# Fitting a Minibinder to Rap1a

How could a small helical protein hold on to a surface that mixed hydrophobic side chains, exposed backbone and charges of both signs? That was the problem posed by this site on a bacterial Rap1a immunity protein domain-containing protein. Nonpolar groups generally favor burial, whereas polar groups that give up their water need a partner in exchange. However plausible they seem, all structures and binding effects here were computed, not measured.

The target sequence was: MKKLVFLLSLFLVGTVHSDVPSIQDYKNKKSNNIYDSYIYGLESGIEWAYEHTYSKHAIEIYCKPRDLVLSAKQLRAMIDAEIDDNISFYTKYSDAPLLGLALRNAYVSSFSCN

The starting minibinder, 73 residues long, was: SEEEELKAMAKAIRELLKKGVKGLSAKTQRRGNIIVMKYRAAAEDEDEEFTEEDKEELAELAKEFIEAYEAQQ

The predicted pose of the binder on its target:
């Protein structure tokens, strides 16, 4: 029983990679959609954090049209544009897991309230 | 060609958004960011559709951005 649990642990460790990609991992991805589930999670987290700050404090971090639903490809285009617009920063920190920062910055810049 | 024209319009809007063009409302700037994002997503993937309505919006916004830029010269 201990050997079976140990072997199962080895399989889980051997098949589970970090799903939190660095900027370099994202830029070097083998297919465009490999991180789409992670990116949807980032979008969901940003939107629910915004909902809290807006509902409790009347703070508009961004002004995204309420009827706009973004596809994974559109979210990647926003992330790509943010990286391209700030290339020296994202190159300097290419080993860091900054897609959440990139998407947040893309939201703030693309959907400015002012 | 239509493809070259769409690409040029999207590029113009993006460049003017980066420079900052006075006289464009925040709503117009958001529309510009959205249509450029839609164009770039469609240009990278055949499965993303850039509809006729999107093409009309792109053309309208390109005109608004260019006119605002020229008014500042």
């Amino acid at each position: 029983m201990k050997k079976l649990v140990f072997l199962l642990s080895l399989f889980l460790v051997g098949t589970v990679h970090s799903d939190v990609p660095s900027i370099q991992d994202y830029k070097n991805k083998k297919s465009n959609n490999i991180y789409d589930s992670y990116i949807y999670g980032l979008e969901s987290g940003i939107e629910w954090a915004y909902e809290h700050t807006y509902s409790k404090h009347a703070i508009e971090i961004y002004c995204k049209p309420r009827d706009l639903v973004l596809s994974a490809k559109q979210l990647r285009a926003m992330i790509d544009a943010e990286i391209d617009d700030n290339i020296s920063f994202y190159t300097k920190y290419s080993d860091a897991p900054l897609l959440g920062l990139a998407l947040r910055n893309a939201y703030v810049s693309s959907f400015s309230c002012n | 060609s239509e493809e070259e024209e769409l690409k040029a319009m999207a590029k113009a809007i993006r460049e003017l958004l980066k420079k900052g063009v006075k006289g464009l409302s925040a709503k117009t700037q958001r529309r510009g960011n959205i249509i450029v994002m839609k164009y770039r997503a469609a240009a990278e993937d055949e499965d993303e559709e850039f509809t006729e309505e999107d093409k009309e919006e792109l053309a309208e916004l390109a005109k608004e951005f260019i006119e605002a830029y020229e008014a500042q010269q």

The binder's second helix supplied most of the modelled interface. Its Ala26, Arg30, Asn33 and Ile34 faced the target's loops and C-terminal stretch, while Met37, Arg40 and Ala41 lay along a target helix. The binder's first helix reached target Asp85, and the loop after its second helix met target Ser71 and Lys73. Each candidate was made from the best design so far, the incumbent, and compared with it.

## The second helix and its neighbors

The first candidate carried R30L, and it ranked far worse than the start. Binder Arg30 had hydrogen-bonded to the backbone of target Cys63 and Ser112 while resting against Cys63 and Phe111. With leucine, the binder could not be placed reliably. A shorter side chain with no hydrogen-bond donors was presumably a poor partner for exposed backbone.

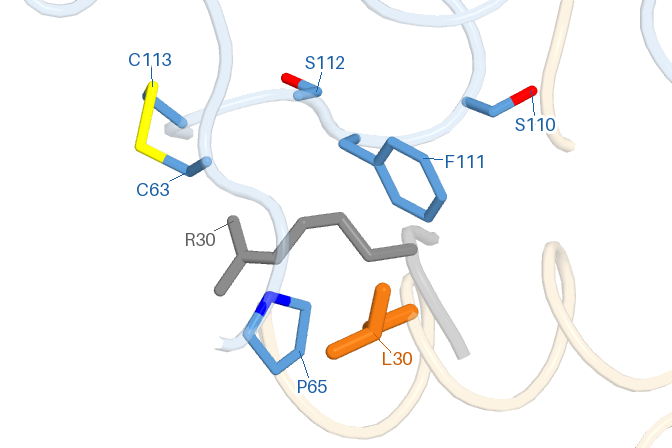
R30L is shown with the old side chain in gray, the new one in orange, and target residues including Cys63, Phe111 and Ser112 in blue. In every panel, a dashed line is a polar contact in that particular model; the description keeps to bonds found in a majority of the models.

Next came M9E with A26K, and predicted binding was weaker. Binder Met9, in the first helix, had no stable contact with the target, whereas Ala26 had sat against target Asn114. The new binding mode was uncertain. Lysine may have crowded Asn114, or glutamate may have unsettled the binder itself, but the effects could not be separated.

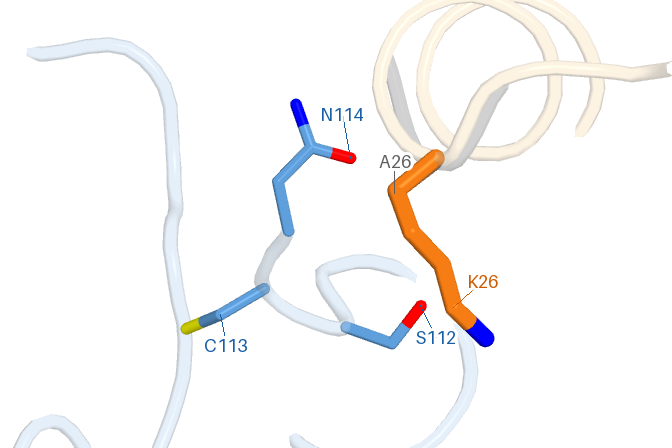
A26K is shown beside target Ser112, Cys113 and Asn114.

The pairing of M37I and E56K ranked better and became the incumbent. Binder Met37 had touched target Leu70, Gln74 and Met78; isoleucine kept Gln74 and Met78 but no longer reached Leu70. Binder position 56, in the third helix, made no lasting target contact before or after. A compact, branched side chain may have fitted this patch with less flexibility to lose, although neither change was tested alone. Both were carried forward.

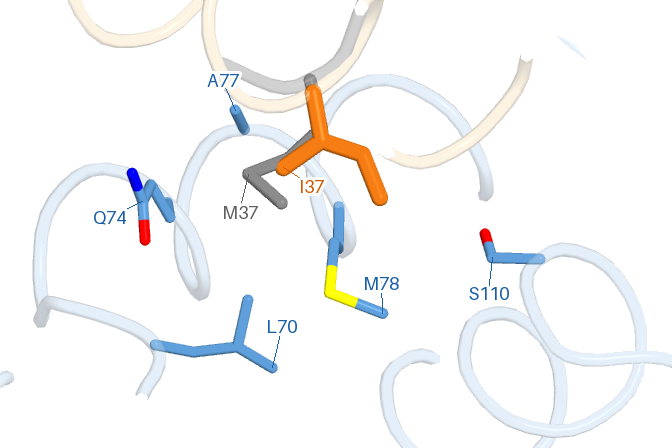
M37I is shown among target Leu70, Gln74, Ala77 and Met78.

## The charged flanks

R14H was predicted to be strongly deleterious. From the binder's first helix, Arg14 had formed a salt bridge with target Asp85, and with histidine no convincing complex emerged. Being shorter and mostly uncharged near neutral pH, histidine probably supplied neither the reach nor the charge that the carboxylate called for.

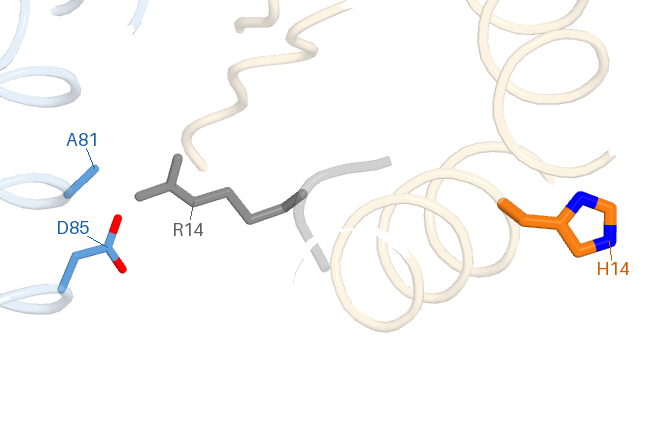
R14H is overlaid on the incumbent's pose near target Ala81 and Asp85.

With D45W, the candidate ranked far worse. Asp45, in the binder's loop, had leaned on target Lys73 and formed a salt bridge with it. Tryptophan removed that charge and added a large ring system, but the complex was too uncertain to show whether either mattered. The contacts left this result unexplained.

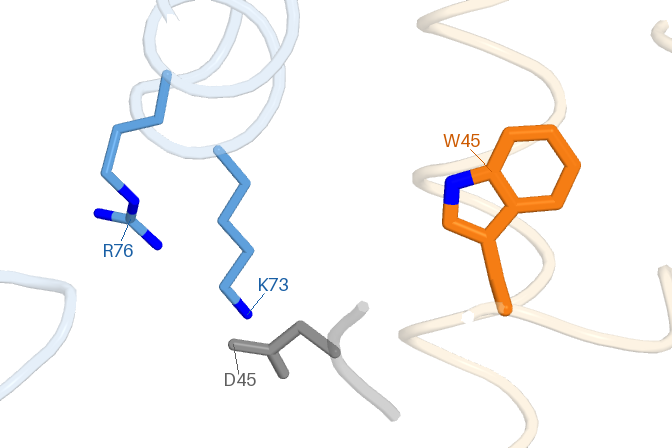
D45W is superimposed on the incumbent's pose beside target Lys73 and Arg76.

## The target's C-terminal stretch and the binder's first helix

The change A26G was expected to hurt considerably. Binder Ala26 had offered a methyl group near target Asn114, and the glycine version had no dependable placement. Glycine both removed that group and loosened the backbone, so lost packing and a less stable second helix were each plausible causes.

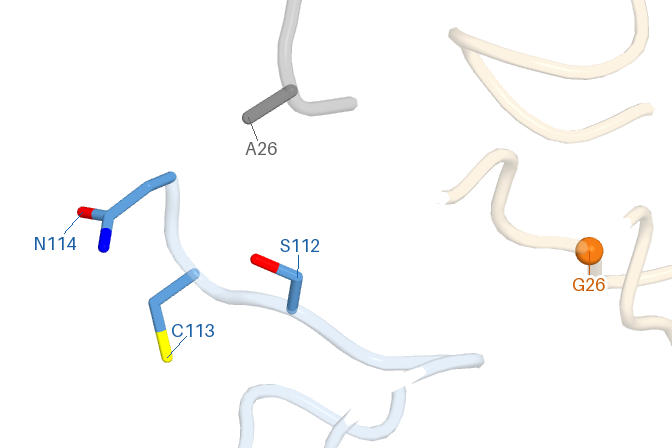
A26G is laid onto the incumbent's pose near target Ser112, Cys113 and Asn114.

For E5L together with M9Q, predicted binding was much weaker. Neither Glu5 nor Met9, both in the binder's first helix, had consistently touched the target, so contacts did not explain why the complex became uncertain. Both candidates that made position 9 more polar had fared poorly, hinting at a structural role for methionine, but each included another change.

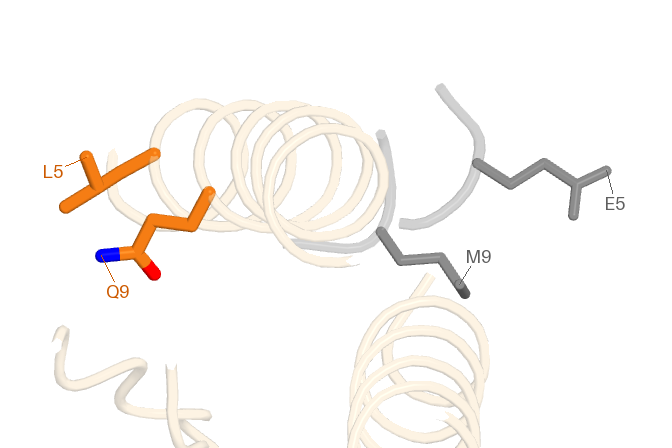
E5L and M9Q are overlaid on the incumbent's pose, with no target residue near enough to draw.

N33L ranked far below the incumbent. Binder Asn33 had nestled against target Ser110 and hydrogen-bonded to its backbone; with leucine, the model settled on no clear arrangement. The two side chains were similar in size, which suggested that the polar amide was what suited this spot.

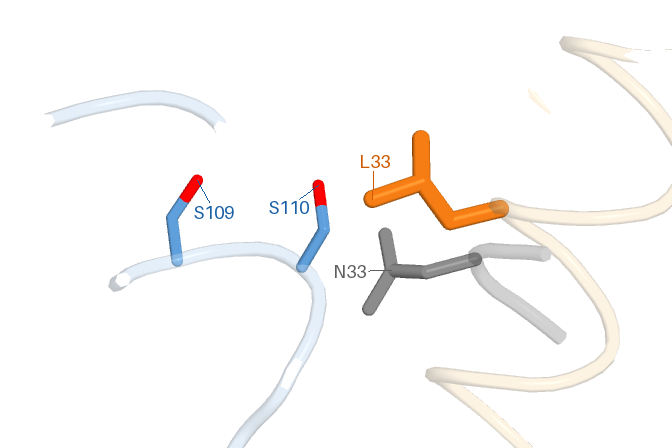
N33L is shown next to target Ser109 and Ser110.

R30L was then tried in the background containing Ile37 and Lys56, and was predicted to be highly deleterious. In this incumbent, binder Arg30 had lain against target Cys63, Phe111 and Ser112, hydrogen-bonding to the Ser112 backbone. Leucine again left the binding mode unresolved, so the apparent need for arginine had persisted.

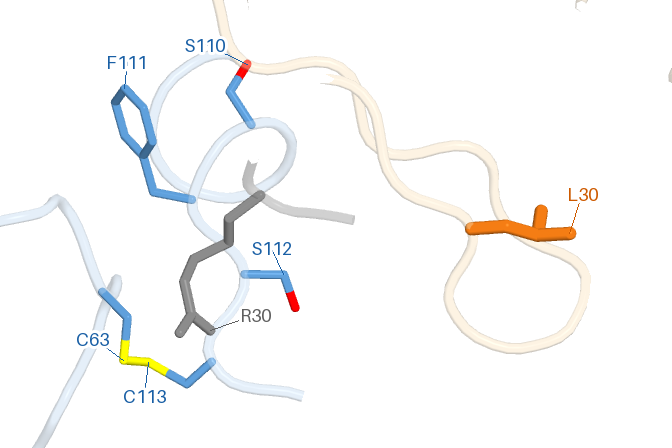
R30L is superimposed on the incumbent's pose among target Cys63, Phe111 and Ser112.

## Around target Lys73 and Asp85

A candidate combining D45W and K63E ranked far worse. It gave up the salt bridge between binder Asp45 and target Lys73, and reversed a charge in the binder's third helix that had no regular partner on the target. No trustworthy complex resulted. Whatever disfavored tryptophan in this background, K63E did not overcome it.

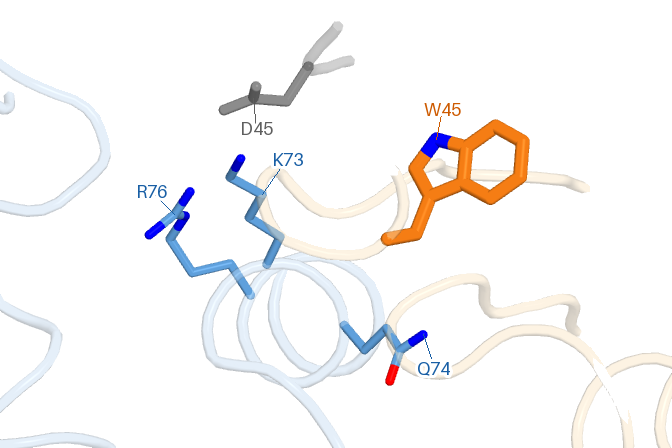
D45W is laid onto the incumbent's pose near target Lys73, Gln74 and Arg76.

K18Y and R30V together were expected to hurt badly. In the incumbent, Lys18 of the binder's first helix formed a salt bridge with target Asp85, while binder Arg30 bonded to the backbone of target Ser112. Tyrosine lacked the charge, valine lacked the reach and the donors, and the binder's position became unclear. The earlier leucine results made the loss of Arg30 a likely cause, leaving the importance of Lys18 open.

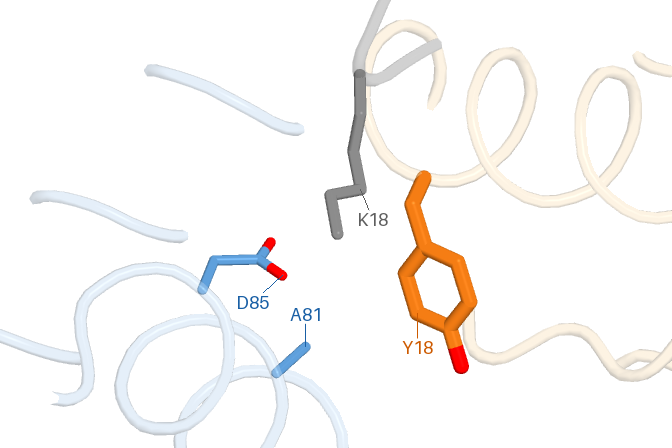
K18Y is overlaid on the incumbent's pose beside target Ala81 and Asp85.

With D45F, predicted binding was stronger, and this candidate became the incumbent. Binder Phe45 lost aspartate's salt bridge but still lay against target Lys73, and now met Arg76 as well. Elsewhere, binder Arg30 stopped packing against target Ser112 while keeping the backbone hydrogen bond. The ring plausibly gained from covering the long hydrocarbon portions of lysine and arginine. Aromatic character alone could not explain it, however, since tryptophan had done poorly in the same background.

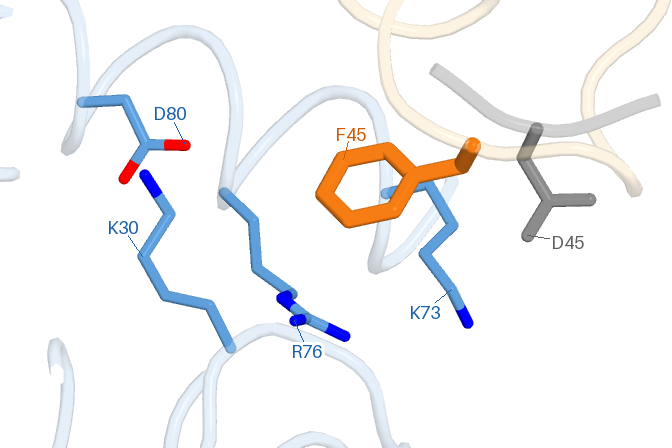
D45F is shown with target Lys30, Lys73, Arg76 and Asp80.

## The binder's helices and the patch around target Met78

L6Q ranked far worse than the new incumbent. Leu6, in the binder's first helix, had made no persistent target contact, yet glutamine left the complex poorly defined. The interface offered no explanation, though a polar side chain might have disturbed the binder's own packing.

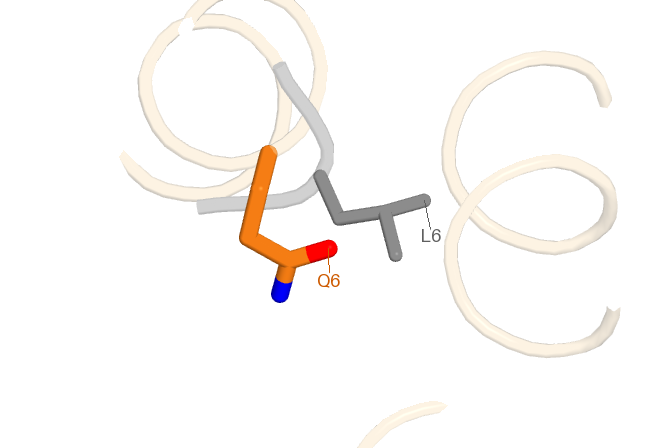
L6Q is superimposed on the incumbent's pose, with no target residue close enough to appear.

I37L and R40Y came as a pair, and predicted binding was much weaker. Binder Leu37 retained isoleucine's contacts with target Gln74 and Met78 and added Ala77. Binder Arg40 had touched target Ala81 and formed a salt bridge with Asp84, whereas Tyr40 found no steady partner. Binder Asp47 also gained contact with target Lys73. Either the altered shape at 37 or the tyrosine at 40 could have been responsible; new contacts were no guarantee of a better design.

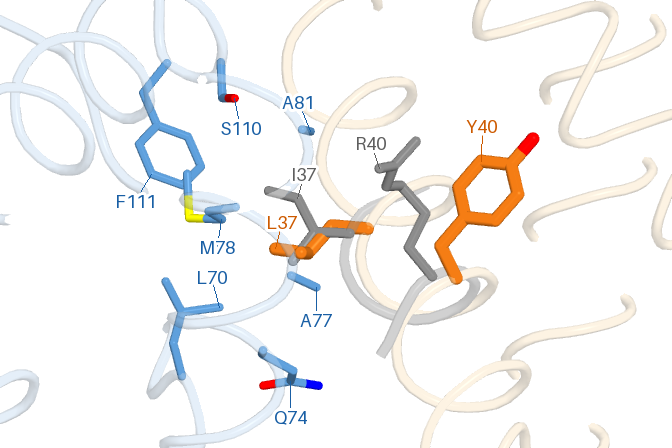
I37L and R40Y are shown with target residues including Gln74, Ala77, Met78 and Ala81.

The combination of R30K and I37E was predicted to be severely deleterious. Binder Arg30 had bonded to the backbone of target Cys63 and Ser112, and Ile37 had covered target Gln74 and Met78; afterward, no reliable placement remained. Lysine kept the charge but lacked arginine's broad array of donors, while glutamate brought a charge toward a largely nonpolar patch. Either could have been costly.

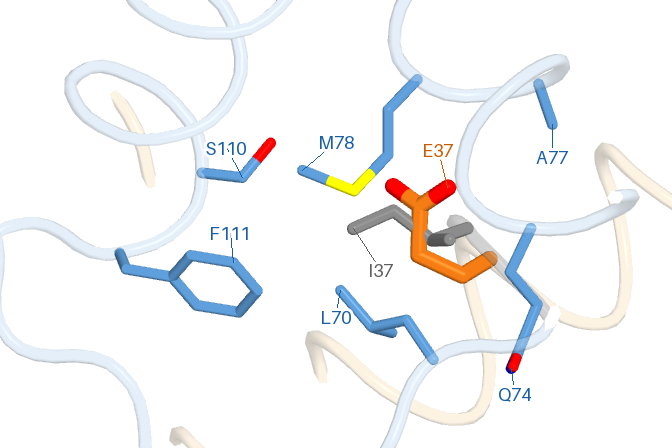
I37E is shown among target residues including Leu70, Gln74, Met78 and Phe111.

## The binder's loop and first helix

K11D with F45W ranked better, and both changes were kept. Binder Trp45 lay against target Lys73 and Arg76, as phenylalanine had, and position 11 in the first helix had no stable target contact with either side chain. Binder Arg40 lost its contact with target Ala81 and its salt bridge to Asp84, so those interactions appeared dispensable here.

This candidate differed from the earlier lone D45W candidate only by K11D. Aspartate at 11 was therefore predicted to be beneficial when tryptophan occupied 45, perhaps through the binder's internal electrostatics, although the contacts did not show why. Whether tryptophan was preferable to phenylalanine alongside Asp11 remained untested.

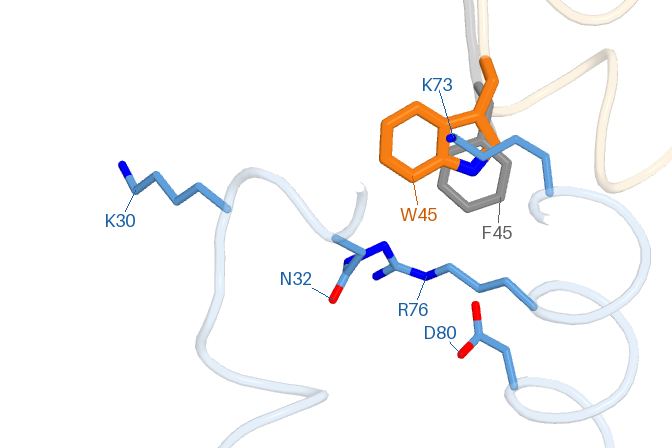
F45W is shown with target residues including Lys73, Arg76 and Asp80.

## The interface as a whole

That candidate was the best overall. It carried K11D, M37I, D45W and E56K relative to the start, ranked far better than the start, and had a confidently predicted interface.

Its sequence was: SEEEELKAMADAIRELLKKGVKGLSAKTQRRGNIIVIKYRAAAEWEDEEFTEEDKKELAELAKEFIEAYEAQQ

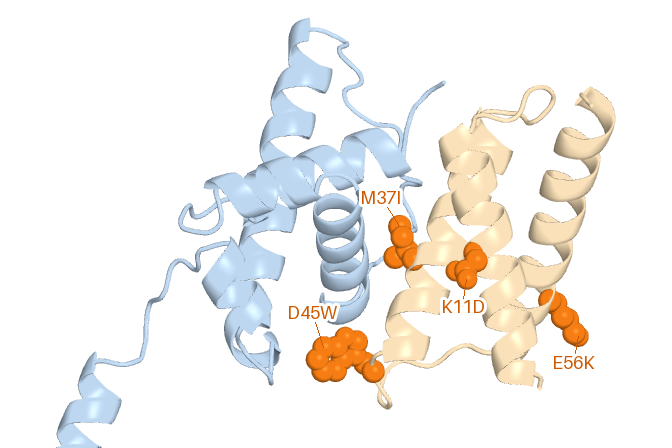
The whole final complex is shown with the target in pale blue, the binder in pale orange, and side chains that differ from the start as orange spheres.

What, then, did this target want? Where its backbone was exposed, the predictions favored hydrogen-bonding side chains: binder Arg30 at target Cys63 and Ser112, and binder Asn33 at target Ser110. They favored alanine at binder position 26 and the long, positive Arg14 opposite target Asp85, which binder Lys18 also reached. Nonpolar packing came from binder Ile34 against target Pro65, Leu68 and Phe111, and from binder Ile37 and Ala41 along the target helix, although 34 and 41 were never varied and Ile37 arrived with another change. Against target Lys73 and Arg76, the predictions favored an aromatic residue at binder position 45, either phenylalanine or, when accompanied by Asp11, tryptophan.

They disfavored leucine at binder positions 30 and 33, glycine at 26, histidine at 14 and, less certainly, a negative charge at 37. They also argued against making binder Leu6, and possibly Met9, more polar, even though neither steadily touched the target.